Interviewer: The target is a HAD family hydrolase from a Micrarchaeota archaeon, paired with a 93-residue minibinder.

Target: MVTMLFIFDFDSTLVNLDIPWGEVRKEIIAYGESEGFDIDPENHLVTISNHISDTPERKAEVDRIFRKYEKKAVEEGKFTVYAPTVPILSTLRNMGHKVAIASNNTEHTIKEILEAGEIPADAIRGRTSVERPKPFGDMINSLMEEFSSPKGETFMIGDNFWDEGAGAAAGIKTFIIKPGTLDISLFEGIL

Starting design: LEVDEEYLEQLLDMFQNTLKKGYEISEIAEEIFAVFIYKTGDKEEIKEASEAFEKYLEKKGLKEESKELKKHFKKALKNWDKYYKKYGEALNQ

How does the design sit?

Designer: Its first two helices do most of the binding. Binder Met14, Phe15, Ile28, Glu31 and Ile32 surround the target's Phe161, while Tyr38 lies against target Gly165, Ala168 and Ala169. Binder Lys21 and Lys39 form salt bridges with target Asp159 and Glu164. All structures and outcomes here are computed predictions, untested by experiment.

Interviewer: Each step mutates the incumbent, the best design so far. What does Tyr7Glu/Lys39His do?

Designer: It is predicted to diminish binding sharply, and no reliable pose emerges. Binder Tyr7 grazes target Glu164 in the incumbent, so adding an acid there while removing the Lys39 salt bridge may make that patch unwelcoming.

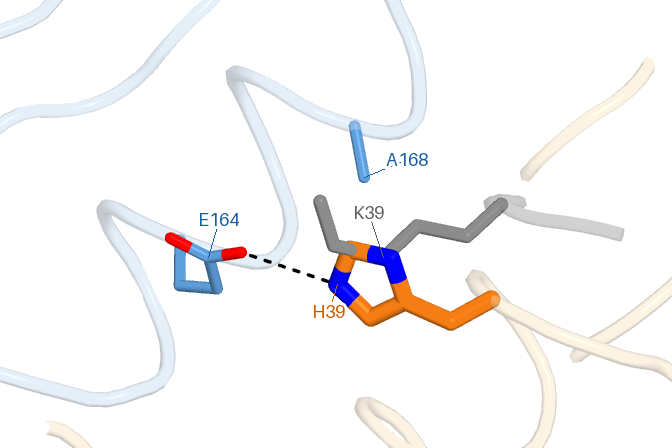
Lys39His near target Glu164 and Ala168, with the old side chain gray, the new one orange and target residues blue. The close-ups each come from a single predicted structure, whose polar contacts are dashed; only those that persist from model to model count as bonds in the text.

Interviewer: And Phe15Tyr/Glu89Leu?

Designer: This is expected to be a weaker binder. Tyr15, in the first helix, still rests on target Phe161, but Leu89, in the fourth, loses the salt bridge to target Arg132. Either that loss or the added hydroxyl could be responsible.

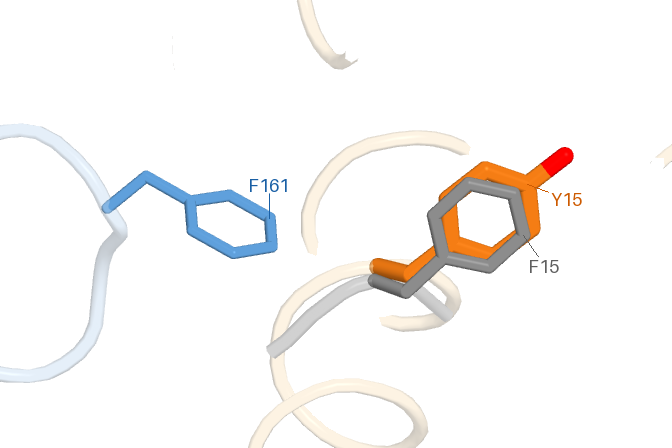
Phe15Tyr beside target Phe161.

Interviewer: What about Leu11Glu/Phe15Tyr/Tyr38Asn?

Designer: The trio is predicted to diminish binding, with no trustworthy pose to inspect. Binder positions 11 and 15 neighbour target Phe161, and 38 covers the target's glycine and alanines. More polar side chains may suit these nonpolar surfaces poorly.

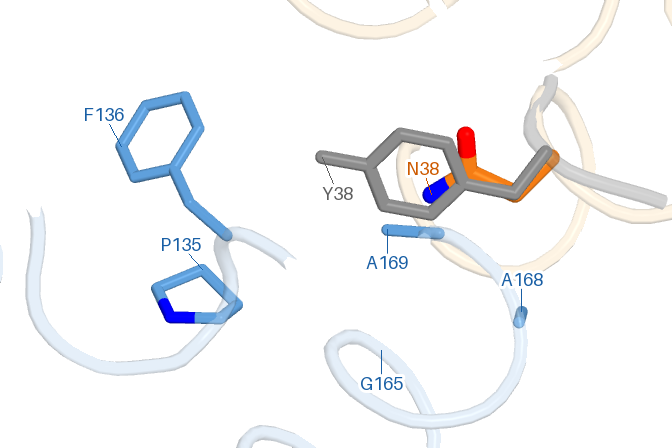
Tyr38Asn with target Pro135, Phe136, Gly165, Ala168 and Ala169.

Interviewer: How does Gln10Ser/Glu24Lys fare?

Designer: It is predicted to boost binding and becomes the incumbent. In the binder's loop, Glu24 sits near the like-charged target Glu42; Lys24 instead forms a salt bridge with target Asp40 and a hydrogen bond with Asn43. Ser10 mostly gives up contact with target Ile176. The charge reversal is the likelier cause, though it isn't isolated.

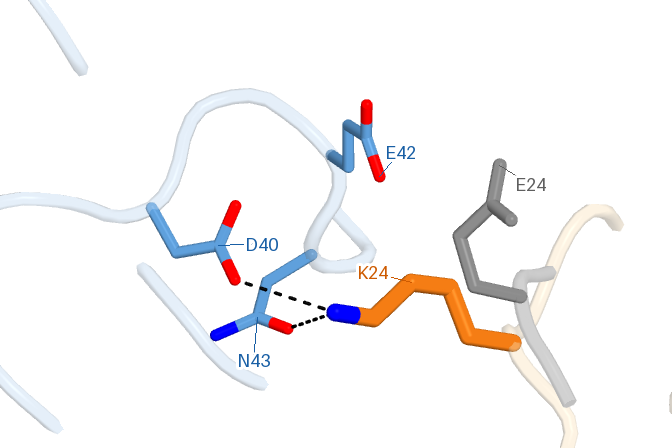
Glu24Lys with target Asp40, Glu42 and Asn43.

Interviewer: What happens with Met14Arg?

Designer: Predicted binding is essentially unchanged, so the incumbent stays. Arg14 keeps methionine's contacts with target Phe161 and Ile176 and forms a salt bridge with Glu164. However, the pose shifts and binder Asn17 loses its hydrogen bonds to the target backbone, perhaps cancelling the gain.

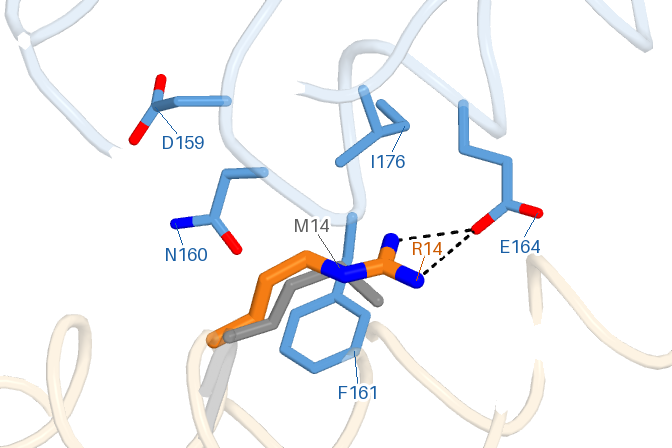
Met14Arg with target Asp159, Asn160, Phe161, Glu164 and Ile176, the old binder laid onto the new pose.

Interviewer: And Tyr38Leu?

Designer: It is expected to bind about as well, and is not kept. As the pose shifts, leucine stays on target Gly165 and trades Ala168 and Ala169 for Pro135. An aromatic ring seems unnecessary here.

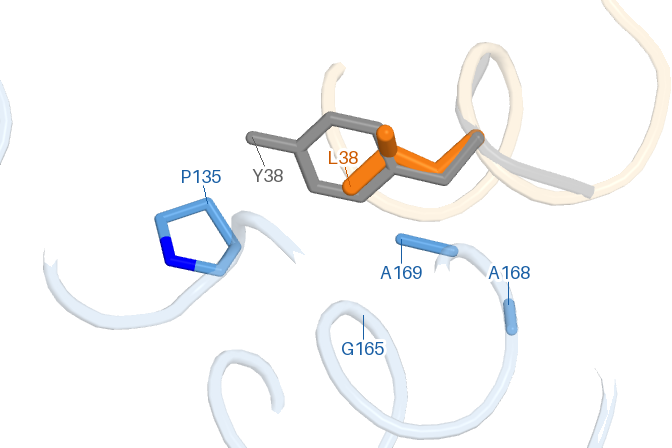
Tyr38Leu with target Pro135, Gly165, Ala168 and Ala169, the old binder laid onto the new pose.

Interviewer: What comes of Met14Gln/Thr18Ser/Tyr38Leu?

Designer: A stronger binder is expected, and all three mutations carry forward. Gln14 retains methionine's packing on target Phe161 and Ile176, while its amide hydrogen-bonds to Glu164 and the Phe161 backbone. Ser18 gives up threonine's bond to that backbone and its contact with target Trp162. In the shifted pose, Leu38 covers target Pro135, Gly165 and Ala169, and binder Tyr7 hydrogen-bonds to Glu164. Tyr38Leu alone is neutral, which suggests the first helix contributes.

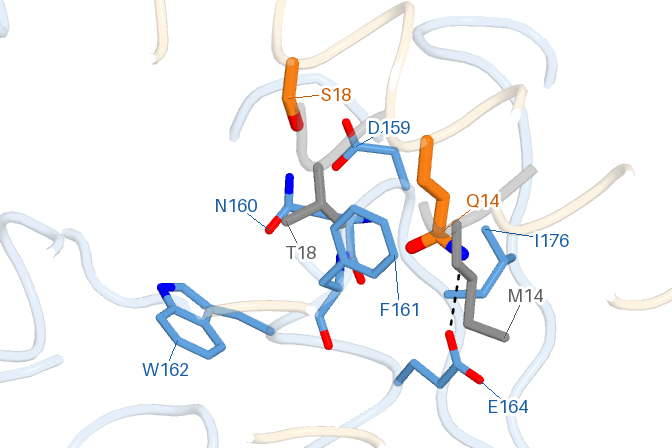
Met14Gln/Thr18Ser with target Asp159, Asn160, Phe161, Trp162, Glu164 and Ile176.

Interviewer: What does Glu31Ala do?

Designer: It is predicted to diminish binding. From the second helix, Glu31 lies against target His44, Phe161 and Trp162 and hydrogen-bonds to the histidine. Alanine still touches Phe161 and Trp162 but no longer reaches His44, probably leaving the space underfilled.

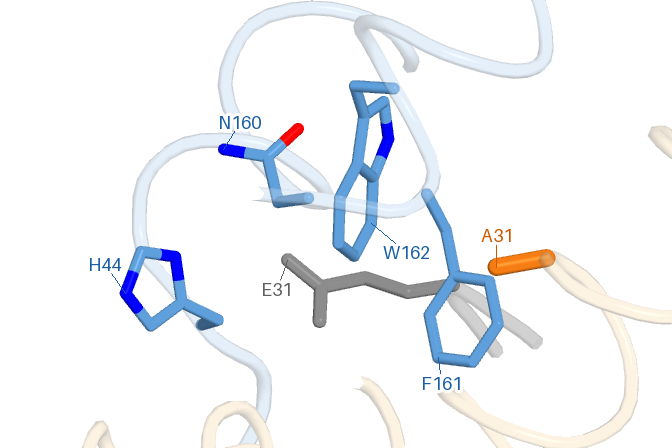
Glu31Ala with target His44, Asn160, Phe161 and Trp162.

Interviewer: And Lys39Phe?

Designer: Expect a much weaker binder. Phenylalanine touches target Glu164 and Ala168, but lysine's salt bridge to Glu164 is gone. A nonpolar ring offers that carboxylate no charge compensation, which likely explains the cost.

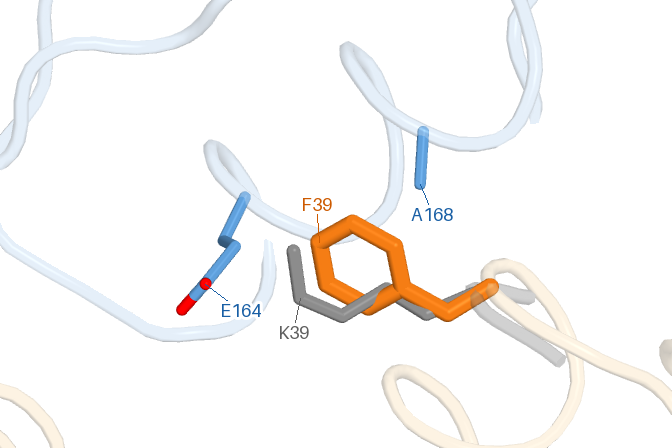
Lys39Phe beside target Glu164 and Ala168.

Interviewer: How about Gln14Glu/Lys21Arg/Tyr87Leu?

Designer: Together they are predicted to diminish binding greatly. Glu14 loses glutamine's hydrogen bonds and brings a negative charge close to target Glu164. Arg21 keeps the salt bridge to target Asp159 but drops the bond to Ser12. Leu87 stays on target Pro135 and Phe136 without tyrosine's bond to Thr47. Repulsion is a plausible cause, but each mutation sacrifices something.

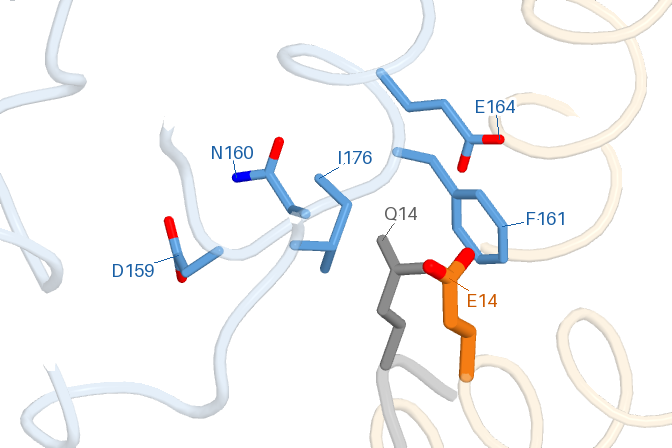
Gln14Glu with target Asp159, Asn160, Phe161, Glu164 and Ile176.

Interviewer: What does the step with Tyr7Arg/Ile32Val give?

Designer: It is expected to be a far weaker binder. Arg7 replaces tyrosine's packing and hydrogen bond on target Glu164 with a salt bridge, and the smaller Val32 still touches target Phe161. Binder Lys21 switches from target Asp159 to Asp11. These contacts don't clearly explain so large a drop.

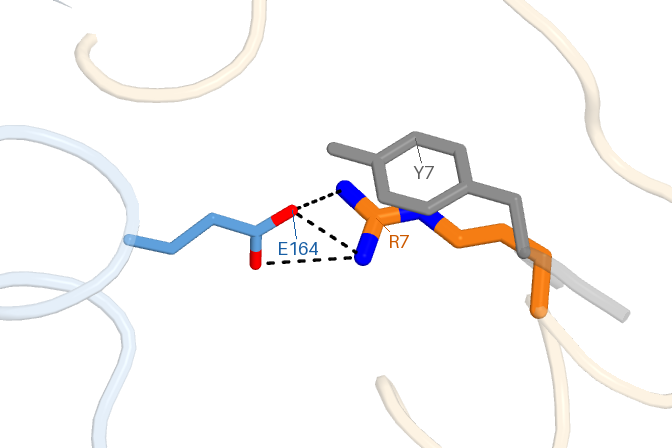
Tyr7Arg beside target Glu164.

Interviewer: And Tyr7Arg/Gln14Met/Thr40Ser?

Designer: This combination is predicted to diminish binding. Arg7 again pairs with target Glu164, while Met14 packs on target Asn160, Phe161 and Ile176 without glutamine's hydrogen bonds. Binder position 40 has no lasting target contact either way. Losing those bonds may matter, and a salt bridge evidently guarantees nothing.

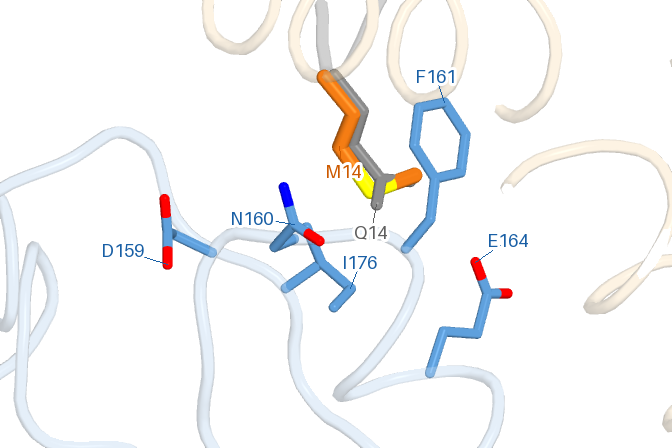
Gln14Met with target Asp159, Asn160, Phe161, Glu164 and Ile176.

Interviewer: What about Glu31Met?

Designer: It is predicted to boost binding, making a new incumbent. Methionine lies against target His44, Phe161 and Trp162, as glutamate does, but without the hydrogen bond. Taken with the alanine result, this suggests that filling the space matters more than that bond, and that these rings prefer an uncharged neighbour.

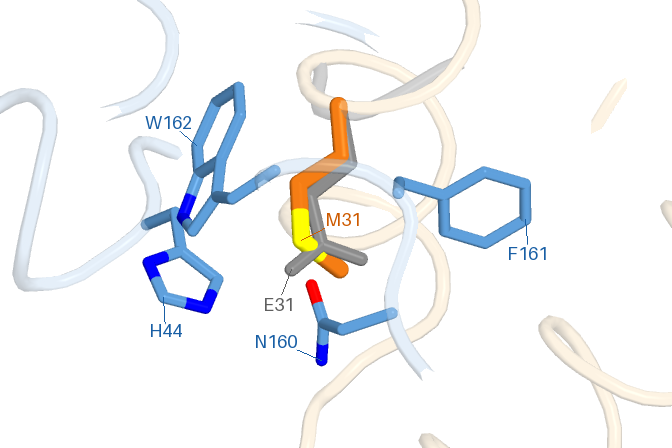
Glu31Met with target His44, Asn160, Phe161 and Trp162.

Interviewer: How does Leu11Glu/Leu38Gln turn out?

Designer: The pair is expected to make a much weaker binder. Glu11 still touches target Phe161 but puts its charge near Glu164. Gln38 swaps packing on target Pro135 for a hydrogen bond to its backbone. Both replace leucines on nonpolar surface, so both may contribute.

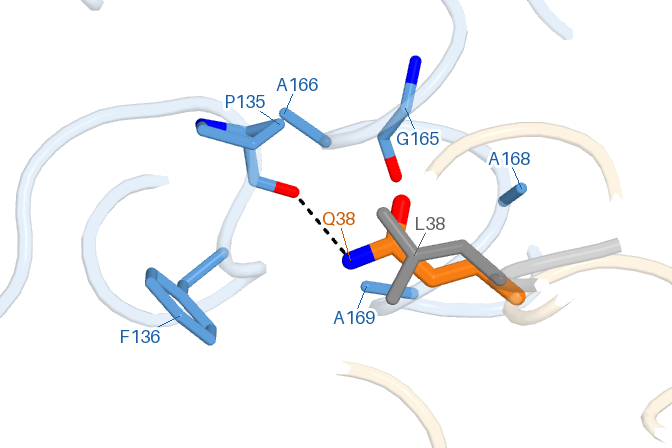
Leu38Gln with target Pro135, Phe136, Gly165, Ala166, Ala168 and Ala169.

Interviewer: And Glu27Gly/Lys86Glu?

Designer: That is predicted to diminish binding. Gly27 loses glutamate's salt bridge to target Arg25 and most of its contact with His44, and glycine may also loosen the second helix. Binder position 86 only brushes the target before and after, so I suspect position 27 more.

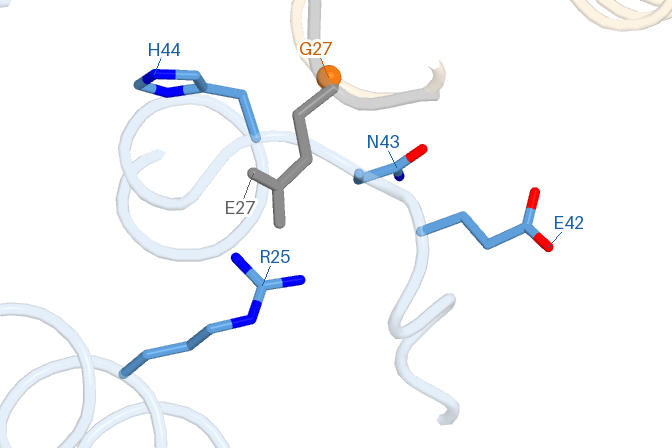
Glu27Gly with target Arg25, Glu42, Asn43 and His44.

Interviewer: What does Ser18Trp do?

Designer: It is predicted to diminish binding steeply. Serine only skims target Phe161, whereas tryptophan presses against His44, Asn160 and Phe161. Meanwhile binder Ile28 leaves Phe161, and binder Lys21 and Ser26 lose hydrogen bonds to the target. The bulky ring probably crowds out its neighbours.

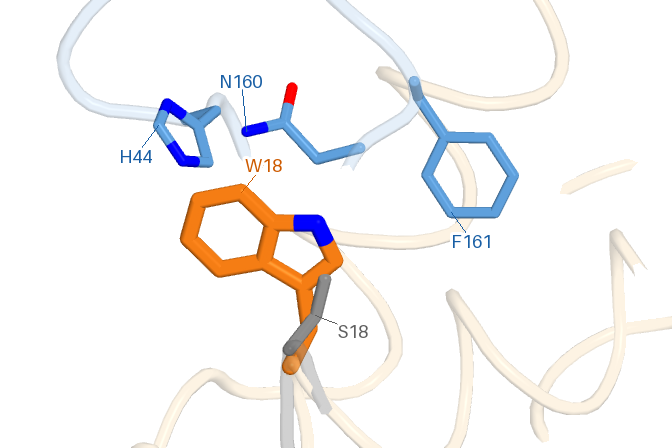
Ser18Trp with target His44, Asn160 and Phe161.

Interviewer: Which design is best overall?

Designer: The one carrying Gln10Ser/Met14Gln/Thr18Ser/Glu24Lys/Glu31Met/Tyr38Leu. It is expected to be a far stronger binder than the start, with a confidently modelled interface.

Final design: LEVDEEYLESLLDQFQNSLKKGYKISEIAEMIFAVFILKTGDKEEIKEASEAFEKYLEKKGLKEESKELKKHFKKALKNWDKYYKKYGEALNQ

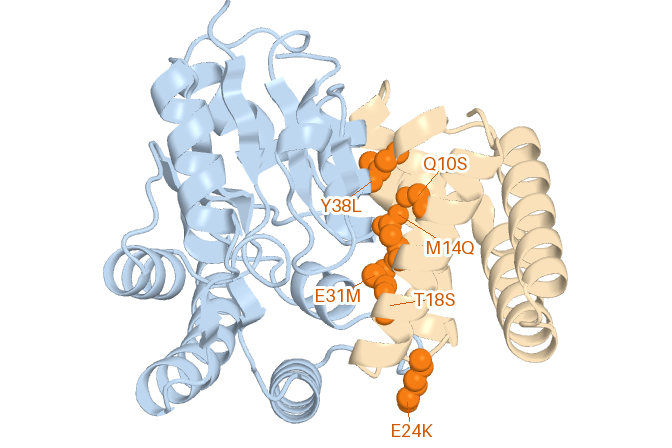
The whole final complex, with the target pale blue, the binder pale orange and side chains that differ from the start as orange spheres.

Interviewer: So what does this target want from a binder?

Designer: The predictions favor nonpolar cover for target Phe161 and Trp162, supplied by binder Leu11, Ile28, Met31, Ile32, Ala34 and Val35. Position 31 does best with a long, uncharged side chain that also reaches target His44. Position 38 suits leucine or tyrosine over target Gly165, and position 18 seems to need something small.

Around that core, they favor polar partners: binder Lys39, Gln14 and Tyr7 for target Glu164, Lys21 for target Asp159, and Glu27 for target Arg25. Lysine at binder position 24 also looks preferable to glutamate, although its contacts do not persist in the final model.

They argue against acids near target Glu164, bulk at binder position 18, polar residues at 38, and giving up the charge at 39. The evidence is clearest at 18, 31 and 39, where single mutations change the prediction; the rest leans mostly on combined mutations and modelled contacts.